# Mutating an antibody against a sigma factor domain protein

The target was the RNA polymerase sigma factor 70 region 4 type 2 domain-containing protein from Arcobacter sp. FWKO B.

Target sequence: MAVLDITGAVASNIKILQGELKNEKELIEVLKKRLTKKEFKVFVAMEEGIDESKIADMVKMDEDGVAETYQTVIKKLNQEKLKQELTL

Starting antibody Fv, with VH and VL each numbered sequentially: VH: EVQLVQSGAEVKKPGESLKISCKGSGYDSRLYDIGWVRQMPGKGLEWMGVINVYTSFTRYSPSFQGQVTISADKSISTAYLQWSSLKASDTAMYYCARYPGYSLSSSKSDYETVWGKGTTVTVSS VL: QSVLTQPPSASGTPGQRVTISCSGSSSNVGDYYVYWYQQLPGTAPKLFIYRNNKRASGVPDRFSGSKSGTSASLAISGLRSEDEADYYCAAWDSSTGSGVFGTGTKVTVL

Predicted complex (target, then binder):
């Protein structure tokens, strides 16, 4: 089973990251707590490079819904509150 | 501006070790993975593996798992490809490539892979 | 090792349209974005098409990509002598957890 570098994916989508991200296990726990189940699935699938049309089918949305969900995740990742929870 | 500078050509004998490098500059290493690609003389491109220089997260193609080591030194933005015991069949051009971090933001819409110029490795008796 | 199958060669005269196929499976071309690289003789590859059908910066609009099912295609319209190169498709492959390149197509301008 393919395993995404979730730490790298999070780091690459935060505009200003000060400090270091938590270890992978703790990072995933924070993400699952603060993202909806669909938001988490969309984020992981998008960062893995899965075709948007396939993601739409996987999460039972249209492609516009997938894109909107992904942008919501990116916005959340750049909020200071969440950044503080994601870092050591 | 964005550059990947690879170490110079190598001429080696079978059984010798080798570590070649790929130094990135002009970009934020958190945003990109560094991949290694082999091209044997007159042959096509082969995906070897990838590393995130920031996290050291590494993936290998099944064909190269256990055959090479991919590593990084984030303090100097450098990725490495390493053999403990070279074979004549390791004779090839080795490219490093910077893969974009994945995002829908307009600043990353190009998803452009930037390639180093390659390192020629010749392994012969 | 997984590989995406491409014709070994394709040719045309200046001004003609040339297409290059890329045959994969559901675990790669079917589920993942397809990328196309041009490699001029003696040089490193260069990204031409990303995410199935989007042109990289500076790539002429006569290059186009498409995908249907588990197959992808690169089309070059208005073929020019400078298009003579090797072309590779690429995708992620979930069955191996790795990237995979196509076998490569040499385009010759007659």
């Amino acid at each position: 089973m393919a395993v995404l570098d979730i730490t790298g994916a999070v780091a690459s989508n935060i505009k200003i990251l000060q400090g270091e991200l938590k270890n992978e296990k703790e990072l995933i726990e924070v993400l699952k707590k603060r993202l909806t189940k669909k938001e988490f699935k969309v984020f992981v699938a998008m960062e893995e490079g899965i075709d948007e049309s396939k993601i739409a089918d996987m999460v039972k949305m249209d492609e516009d819904g997938v894109a909107e969900t992904y942008q919501t995740v990116i916005k959340k990742l750049n909020q200071e509150k969440l950044k503080q929870e994601l870092t050591l | 501006e964005v550059q990947l500078v690879q170490s110079g050509a190598e001429v080696k004998k079978p059984g010798e070790s080798l570590k070649i490098s790929c130094k990135g500059s002009g970009y934020d290493s958190r945003l990109y993975d560094i991949g290694w690609v082999r091209q044997m003389p007159g042959k096509g491109l082969e995906w070897m593996g990838v590393i995130n220089v920031y996290t050291s997260f590494t993936r290998y193609s099944p064909s190269f798992q256990g055959q090479v080591t991919i590593s990084a030194d984030k303090s100097i933005s450098t990725a490495y490809l390493q053999w403990s015991s070279l074979k004549a069949s390791d004779t090839a051009m080795y490219y490093c490539a910077r893969y974009p971090g994945y995002s829908l933001s307009s600043s990353k819409s190009d998803y452009e892979t930037v390639w180093g110029k390659g390192t020629t490795v010749t392994v012969s008796s | 090792q997984s590989v995406l199958t491409q014709p070994p060669s394709a040719s045309g005269t200046p001004g003609q349209r040339v297409t290059i196929s890329c045959s994969g499976s559901s675990s790669n071309v079917g589920d993942y974005y397809v990328y196309w690289y041009q490699q001029l003789p003696g040089t490193a590859p260069k990204l031409f098409i990303y995410r199935n059908n989007k042109r990289a910066s500076g790539v002429p609009d006569r290059f186009s990509g498409s995908k249907s099912g588990t197959s992808a295609s690169l089309a070059i319209s208005g073929l020019r002598s400078e298009d003579e190169a090797d072309y590779y498709c690429a995708a992620w492959d979930s069955s191996t957890g790795s990237g995979v390149f196509g076998t490569g197509t040499k385009v010759t301008v007659l």

All structures and outcomes here are computed predictions, not experimental measurements.

## 1. VH Leu31, VH Arg59 and VL Asn52

The first mutant had proline in place of VH Leu31, histidine in place of VH Arg59 and leucine in place of VL Asn52. Its predicted engagement with the target faded. In CDR-L2, leucine could not keep asparagine's hydrogen bond to target Asp51. The proline lay against target Ala11 instead of Ser12, while the histidine still met Val3. The whole pose also shifted, making blame hard to assign.

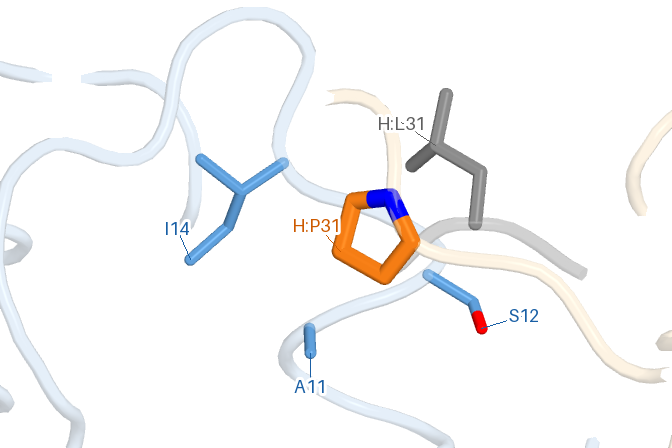
Proline (orange) in place of VH Leu31 (gray), with target Ala11, Ser12 and Ile14 (blue). Dashes in these pictures mark polar contacts in a single prediction; the text counts only contacts that most of the models share.

## 2. VH Val53

The outcome of leucine in place of VH Val53 was a predicted gain in binding. Neither side chain at this CDR-H2 position made steady target contact, so the effect was probably indirect. Elsewhere, VH Arg30 gained a hydrogen bond to the backbone of target Lys15, and VH Phe57 left target Leu4. This mutant became the best design so far.

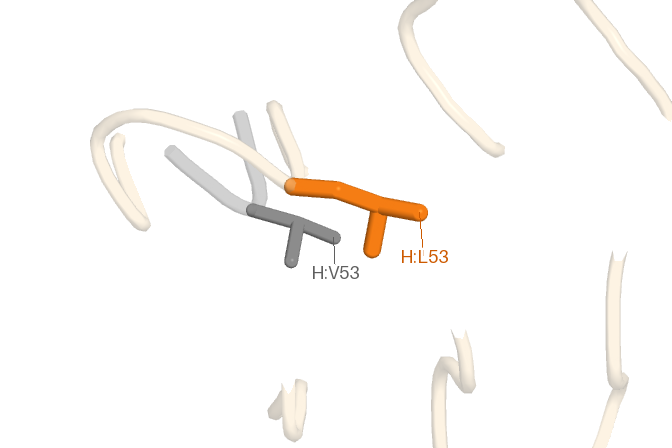
Leucine in place of VH Val53, with no target residue close enough to draw.

## 3. VH Leu104

With alanine in place of VH Leu104, modelled binding was preserved. The CDR-H3 leucine had rested against target Met46 and Tyr70, whereas alanine only grazed Met46. That hydrophobic contact apparently contributed little. The mutation was not kept.

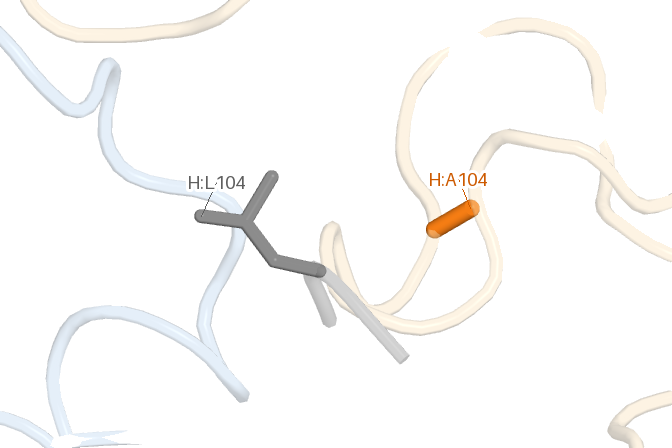
Alanine in place of VH Leu104, with no target residue in drawing range.

## 4. VL Asn52 and VL Ser95

With tyrosine in place of both VL Asn52 and VL Ser95, predicted engagement weakened. The bulky ring at VL 52 brushed target Asp51 without replacing the hydrogen bond, a plausible cause. In CDR-L3, the other tyrosine just reached target Met1 and VL Trp92 picked up Ala2, but the mutant was dropped.

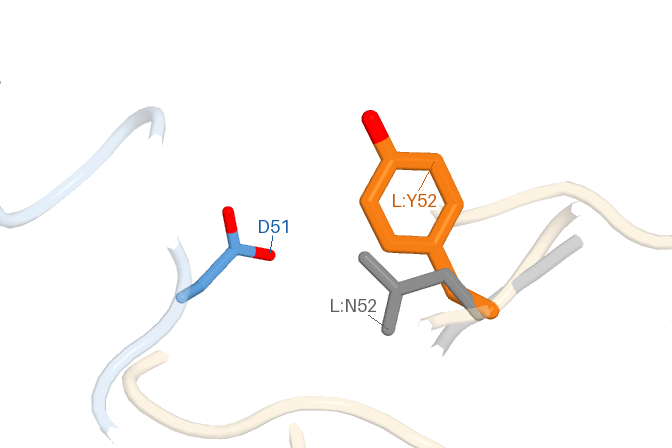
Tyrosine in place of VL Asn52, beside target Asp51.

## 5. VH Tyr54 and VL Tyr32

Glutamate in place of VH Tyr54 and proline in place of VL Tyr32 produced a large predicted loss of binding. The VH ring had covered target Ala11, and the VL ring the loop residues Gly49 and Ile50. No reliable pose emerged, so the new contacts were unknown. Removing aromatic packing from two patches at once may have been too much.

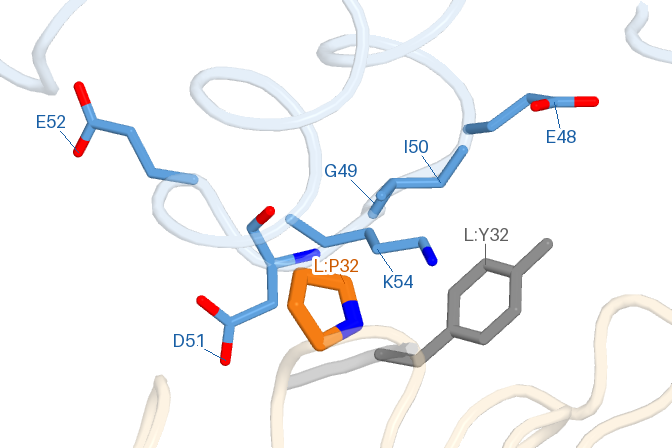
Proline in place of VL Tyr32, overlaid on the earlier pose with target Glu48 to Glu52 and Lys54.

## 6. VH Tyr54, VH Tyr102 and VH Leu104

With histidine in place of VH Tyr54, glycine in place of VH Tyr102 and isoleucine in place of VH Leu104, computed binding was impaired. Histidine scarcely reached target Ala11. Both CDR-H3 positions lost contact, giving up a light touch on target Met46 and Glu47 and the leucine's packing. Since alanine had been tolerated at VH 104, the other mutations were likelier causes.

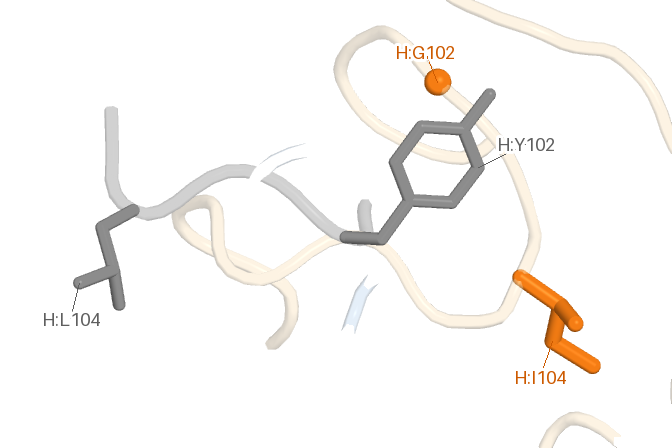
Isoleucine in place of VH Leu104 and glycine in place of VH Tyr102, with no target residue near enough to draw.

## 7. VH Arg30 and VL Tyr32

With glutamine in place of VH Arg30 and leucine in place of VL Tyr32, predicted engagement fell sharply. The CDR-H1 arginine had hydrogen-bonded to the backbone of target Ala11, Ile14 and Lys15, a job suited to its long reach and multiple donors. Glutamine merely skimmed Ser12 and Asn13. Because the VL leucine still covered target Gly49 and Ile50, losing the arginine seemed the better explanation, though it was not tested alone.

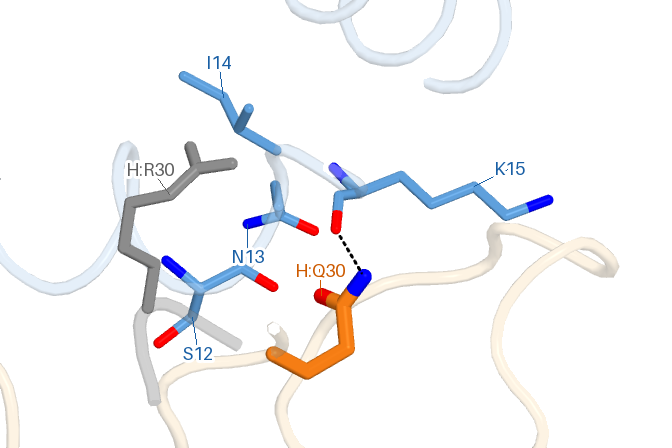
Glutamine in place of VH Arg30, with target Ser12, Asn13, Ile14 and Lys15.

## 8. VH Thr55 and VH Ser105

The outcome of histidine in place of VH Thr55 and tryptophan in place of VH Ser105 was no real change in modelled binding. Histidine kept threonine's hydrogen bond to target Asp5 and its contact with Thr7. Tryptophan settled against target Tyr70 and Gln71, where serine had hardly touched the surface. The extra packing brought no net benefit, and neither mutation was retained.

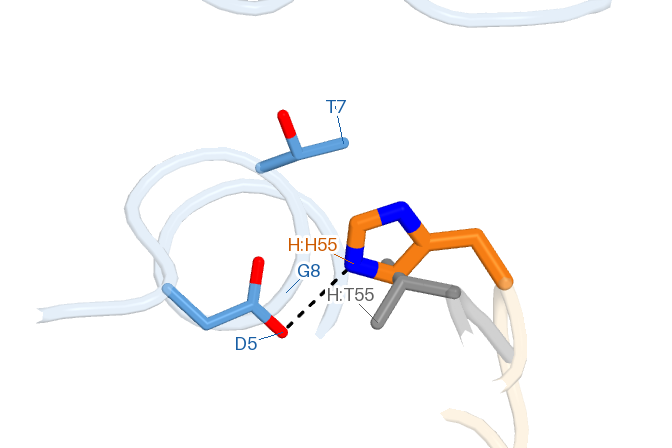
Histidine in place of VH Thr55, with target Asp5, Thr7 and Gly8.

## 9. VH Thr55, VH Phe57 and VH Leu104

Under glycine in place of VH Thr55, leucine in place of VH Phe57 and proline in place of VH Leu104, predicted binding was impaired. Glycine had no side chain to bond with target Asp5, although the new leucine still lay against it. Proline lost target Tyr70, and VH Arg30 released the backbone of Ala11 and Lys15. The missing hydrogen bonds probably mattered most.

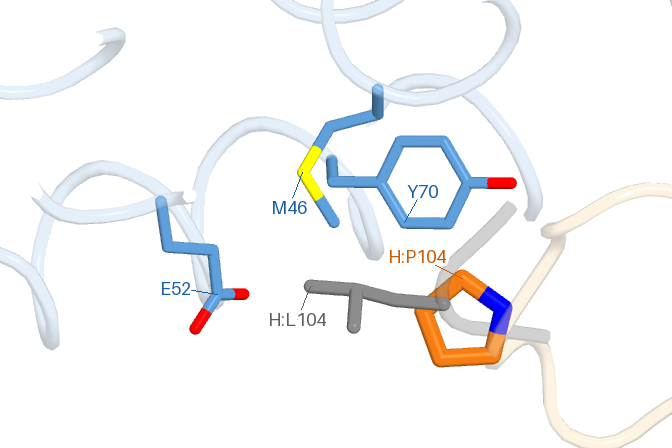
Proline in place of VH Leu104, with target Met46, Glu52 and Tyr70.

## 10. VH Tyr54, VL Tyr33 and VL Ser95

This mutant had arginine in place of VH Tyr54, serine in place of VL Tyr33 and glutamate in place of VL Ser95. Its expected engagement declined. The arginine left target Ala11 for Thr7 and a salt bridge with Glu24. The serine bonded to the backbone of target Gly49, abandoning tyrosine's broad hold on Ile50, Asp51 and Glu52, and the glutamate found no partner. The pose shifted and VH Arg30 lost its backbone bonds, apparently a poor trade.

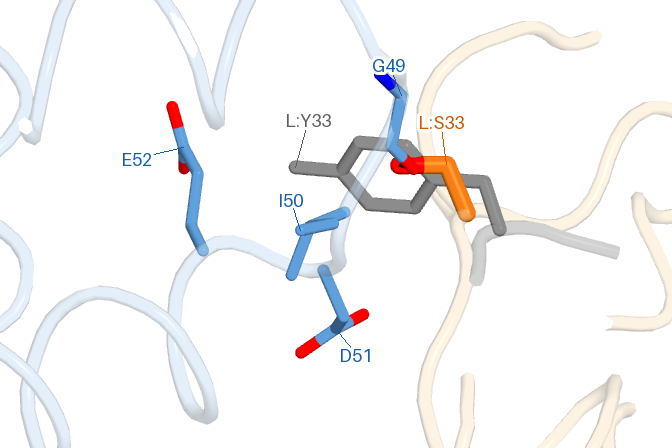
Serine in place of VL Tyr33, with target Gly49, Ile50, Asp51 and Glu52.

## 11. VH Phe57 and VL Asp31

Isoleucine in place of VH Phe57 and leucine in place of VL Asp31 made no real difference to predicted binding. Isoleucine stayed against target Asp5. The CDR-L1 leucine gave up a salt bridge with target Lys54 but nestled against Ile50 and Lys54, keeping the main-chain bond to Asp51. Hydrophobic contact may have offset the lost charge pair. The best design so far was unchanged.

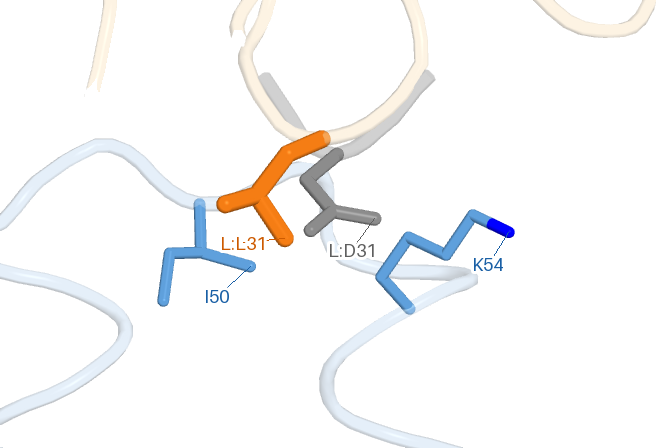
Leucine in place of VL Asp31, with target Ile50 and Lys54.

## 12. VH Thr55, VH Tyr102 and VH Lys108

With isoleucine in place of VH Thr55, histidine in place of VH Tyr102 and alanine in place of VH Lys108, computed binding was severely impaired. Isoleucine could not hydrogen-bond to target Asp5, and alanine removed lysine's bond to Ser12 and salt bridge with Glu47. VH Arg30 also let go of target Ala11 and Ile14. Histidine's new bonds to target Glu47 and Tyr70 evidently could not cover these losses.

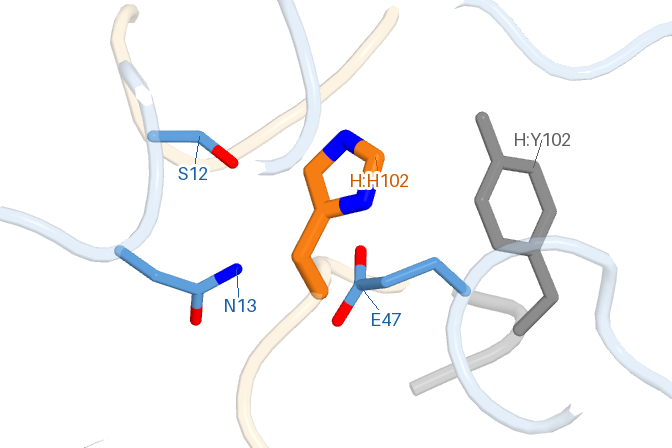
Histidine in place of VH Tyr102, with target Ser12, Asn13 and Glu47.

## 13. VH Leu31, VL Asn52 and VL Gly97

With arginine in place of VH Leu31, aspartate in place of VL Asn52 and proline in place of VL Gly97, predicted engagement dropped steeply. The arginine still met target Ser12, and the proline lost only a faint contact with Ala2. The aspartate, however, replaced a hydrogen bond to target Asp51 with a nearby like charge, making repulsion the leading suspect.

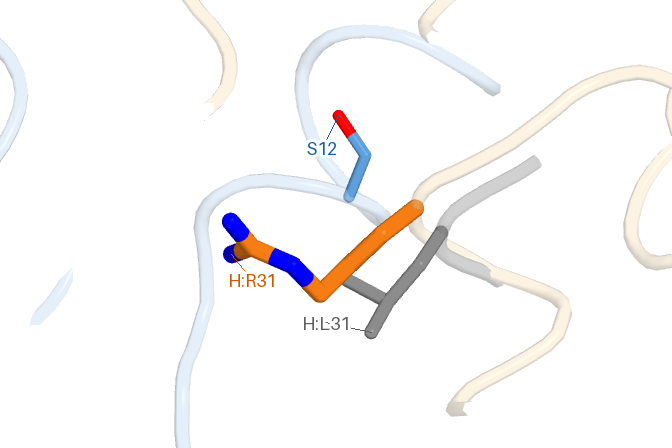
Arginine in place of VH Leu31, beside target Ser12.

## 14. VH Phe57, VH Tyr102 and VH Leu104

Tryptophan in place of VH Phe57, threonine in place of VH Tyr102 and phenylalanine in place of VH Leu104 left modelled binding about the same. Tryptophan spread from target Asp5 onto Val3 and Leu4, while VH Arg59 lost a bond to the Val3 backbone. Neither new CDR-H3 residue held the target. Either these contacts were minor or the changes cancelled, and none was kept.

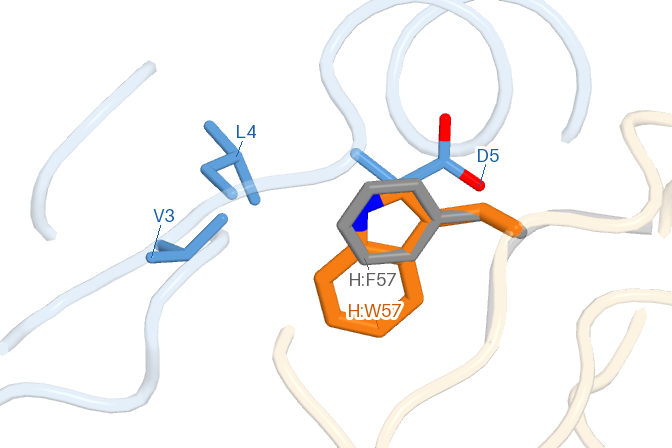
Tryptophan in place of VH Phe57, with target Val3, Leu4 and Asp5.

## 15. VH Thr55 and VL Asp31

With serine in place of VH Thr55 and leucine in place of VL Asp31, predicted binding improved. Serine kept a hydroxyl bonded to target Asp5, and the leucine again traded its salt bridge for packing on Ile50 and Lys54. VH Tyr54 gained target Thr7 and Leu21, although VH Arg30 lost its Lys15 bond and VH Asp33 came near the like-charged Asp5. The smaller serine may have let CDR-H2 settle better, but neither mutation was isolated. Both entered the best design so far.

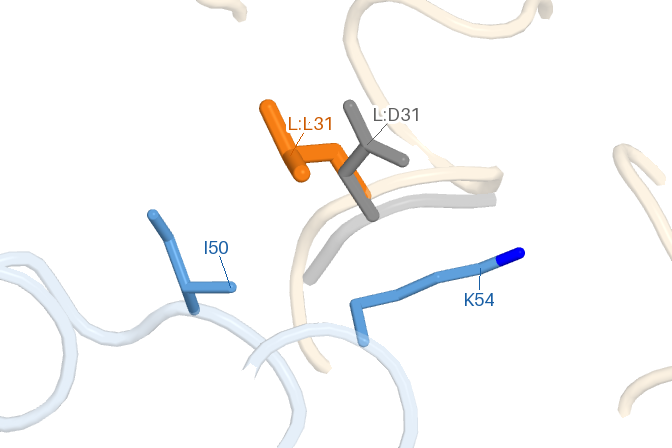
Leucine in place of VL Asp31, alongside target Ile50 and Lys54.

## 16. VH Gly101, VL Gly30 and VL Trp92

With arginine in place of VH Gly101, aspartate in place of VL Gly30 and leucine in place of VL Trp92, predicted engagement intensified. From a previously idle CDR-H3 position, arginine formed a salt bridge and backbone bond with target Asp5 and lay against Gly8. The aspartate restored a salt bridge to target Lys54, while the leucine only grazed Glu48. The new charge pairs plausibly explained the gain, though their shares were unknown. All three mutations were carried forward.

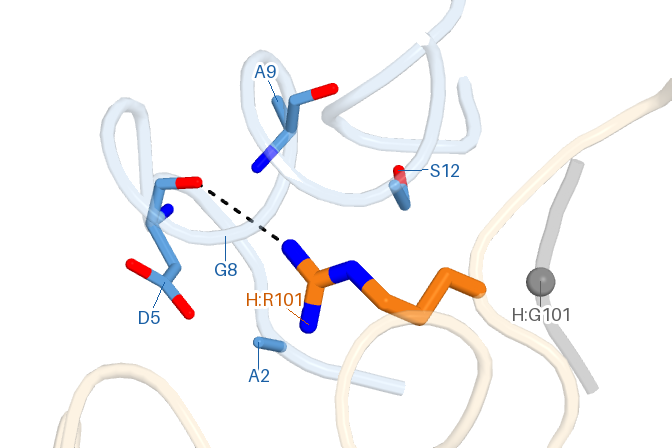
Arginine in place of VH Gly101, with target Ala2, Asp5, Gly8, Ala9 and Ser12.

## 17. VH Ser29

The outcome of phenylalanine in place of VH Ser29 was no real change in computed binding. Neither residue at this CDR-H1 position made steady target contact, so the ring seemed to have nothing to offer. It was not kept.

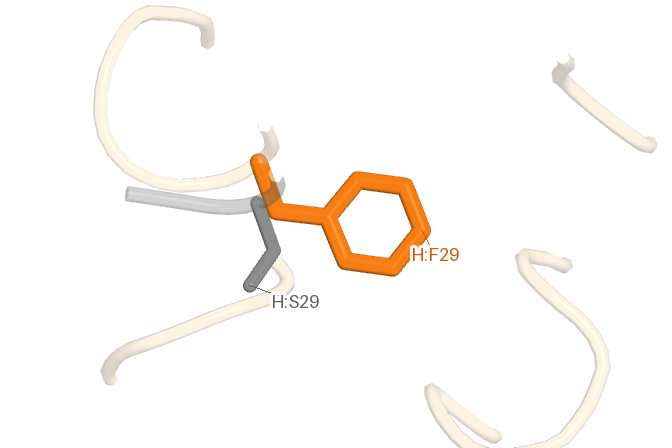
Phenylalanine in place of VH Ser29, with no target residue close enough to show.

## The final design and what the target wants

Mutant 16 was the best overall, with a confidently modelled interface and far better predicted binding than the start. It carried Leu53, Ser55 and Arg101 in VH, and Asp30, Leu31 and Leu92 in VL.

Final sequence: VH: EVQLVQSGAEVKKPGESLKISCKGSGYDSRLYDIGWVRQMPGKGLEWMGVINLYSSFTRYSPSFQGQVTISADKSISTAYLQWSSLKASDTAMYYCARYPRYSLSSSKSDYETVWGKGTTVTVSS VL: QSVLTQPPSASGTPGQRVTISCSGSSSNVDLYYVYWYQQLPGTAPKLFIYRNNKRASGVPDRFSGSKSGTSASLAISGLRSEDEADYYCAALDSSTGSGVFGTGTKVTVL

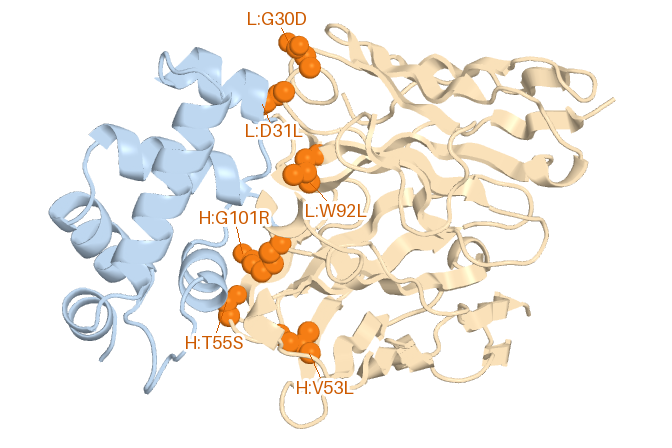
The final complex, with the target in pale blue, the binder in pale orange and the mutated side chains as orange spheres.

The predictions favored a hold on two patches. Around the target's N-terminal loop and helix, they favored VH Arg30 reaching the backbone of Ala11 and Ile14, VH Tyr54 covering Thr7 and Ala11, and VH Leu31 against Ser12. Target Asp5 was best served by a hydrogen-bonding side chain at VH 55 and an arginine at VH 101. Leucine at VH 53 helped without steady contact.

Around target Gly49 to Lys54, they favored VL Tyr32 and Tyr33 over the loop, VL Leu31 against Ile50, and complementary polar partners: VL Asp30 for Lys54, VL Arg51 for Glu52, and VL Asn52 and framework Lys67 for Asp51.

VH 57 and VH 104 tolerated several hydrophobic side chains, and extra bulk near target Tyr70 brought no evident gain. Although the evidence came from combined mutations, the predictions argued against removing VH Arg30, VH Lys108 or the tyrosines at VH 54, VL 32 and VL 33. They also disfavored giving up the hydrogen bonds at VH 55 and VL 52, and especially placing a negative charge at VL 52, beside target Asp51.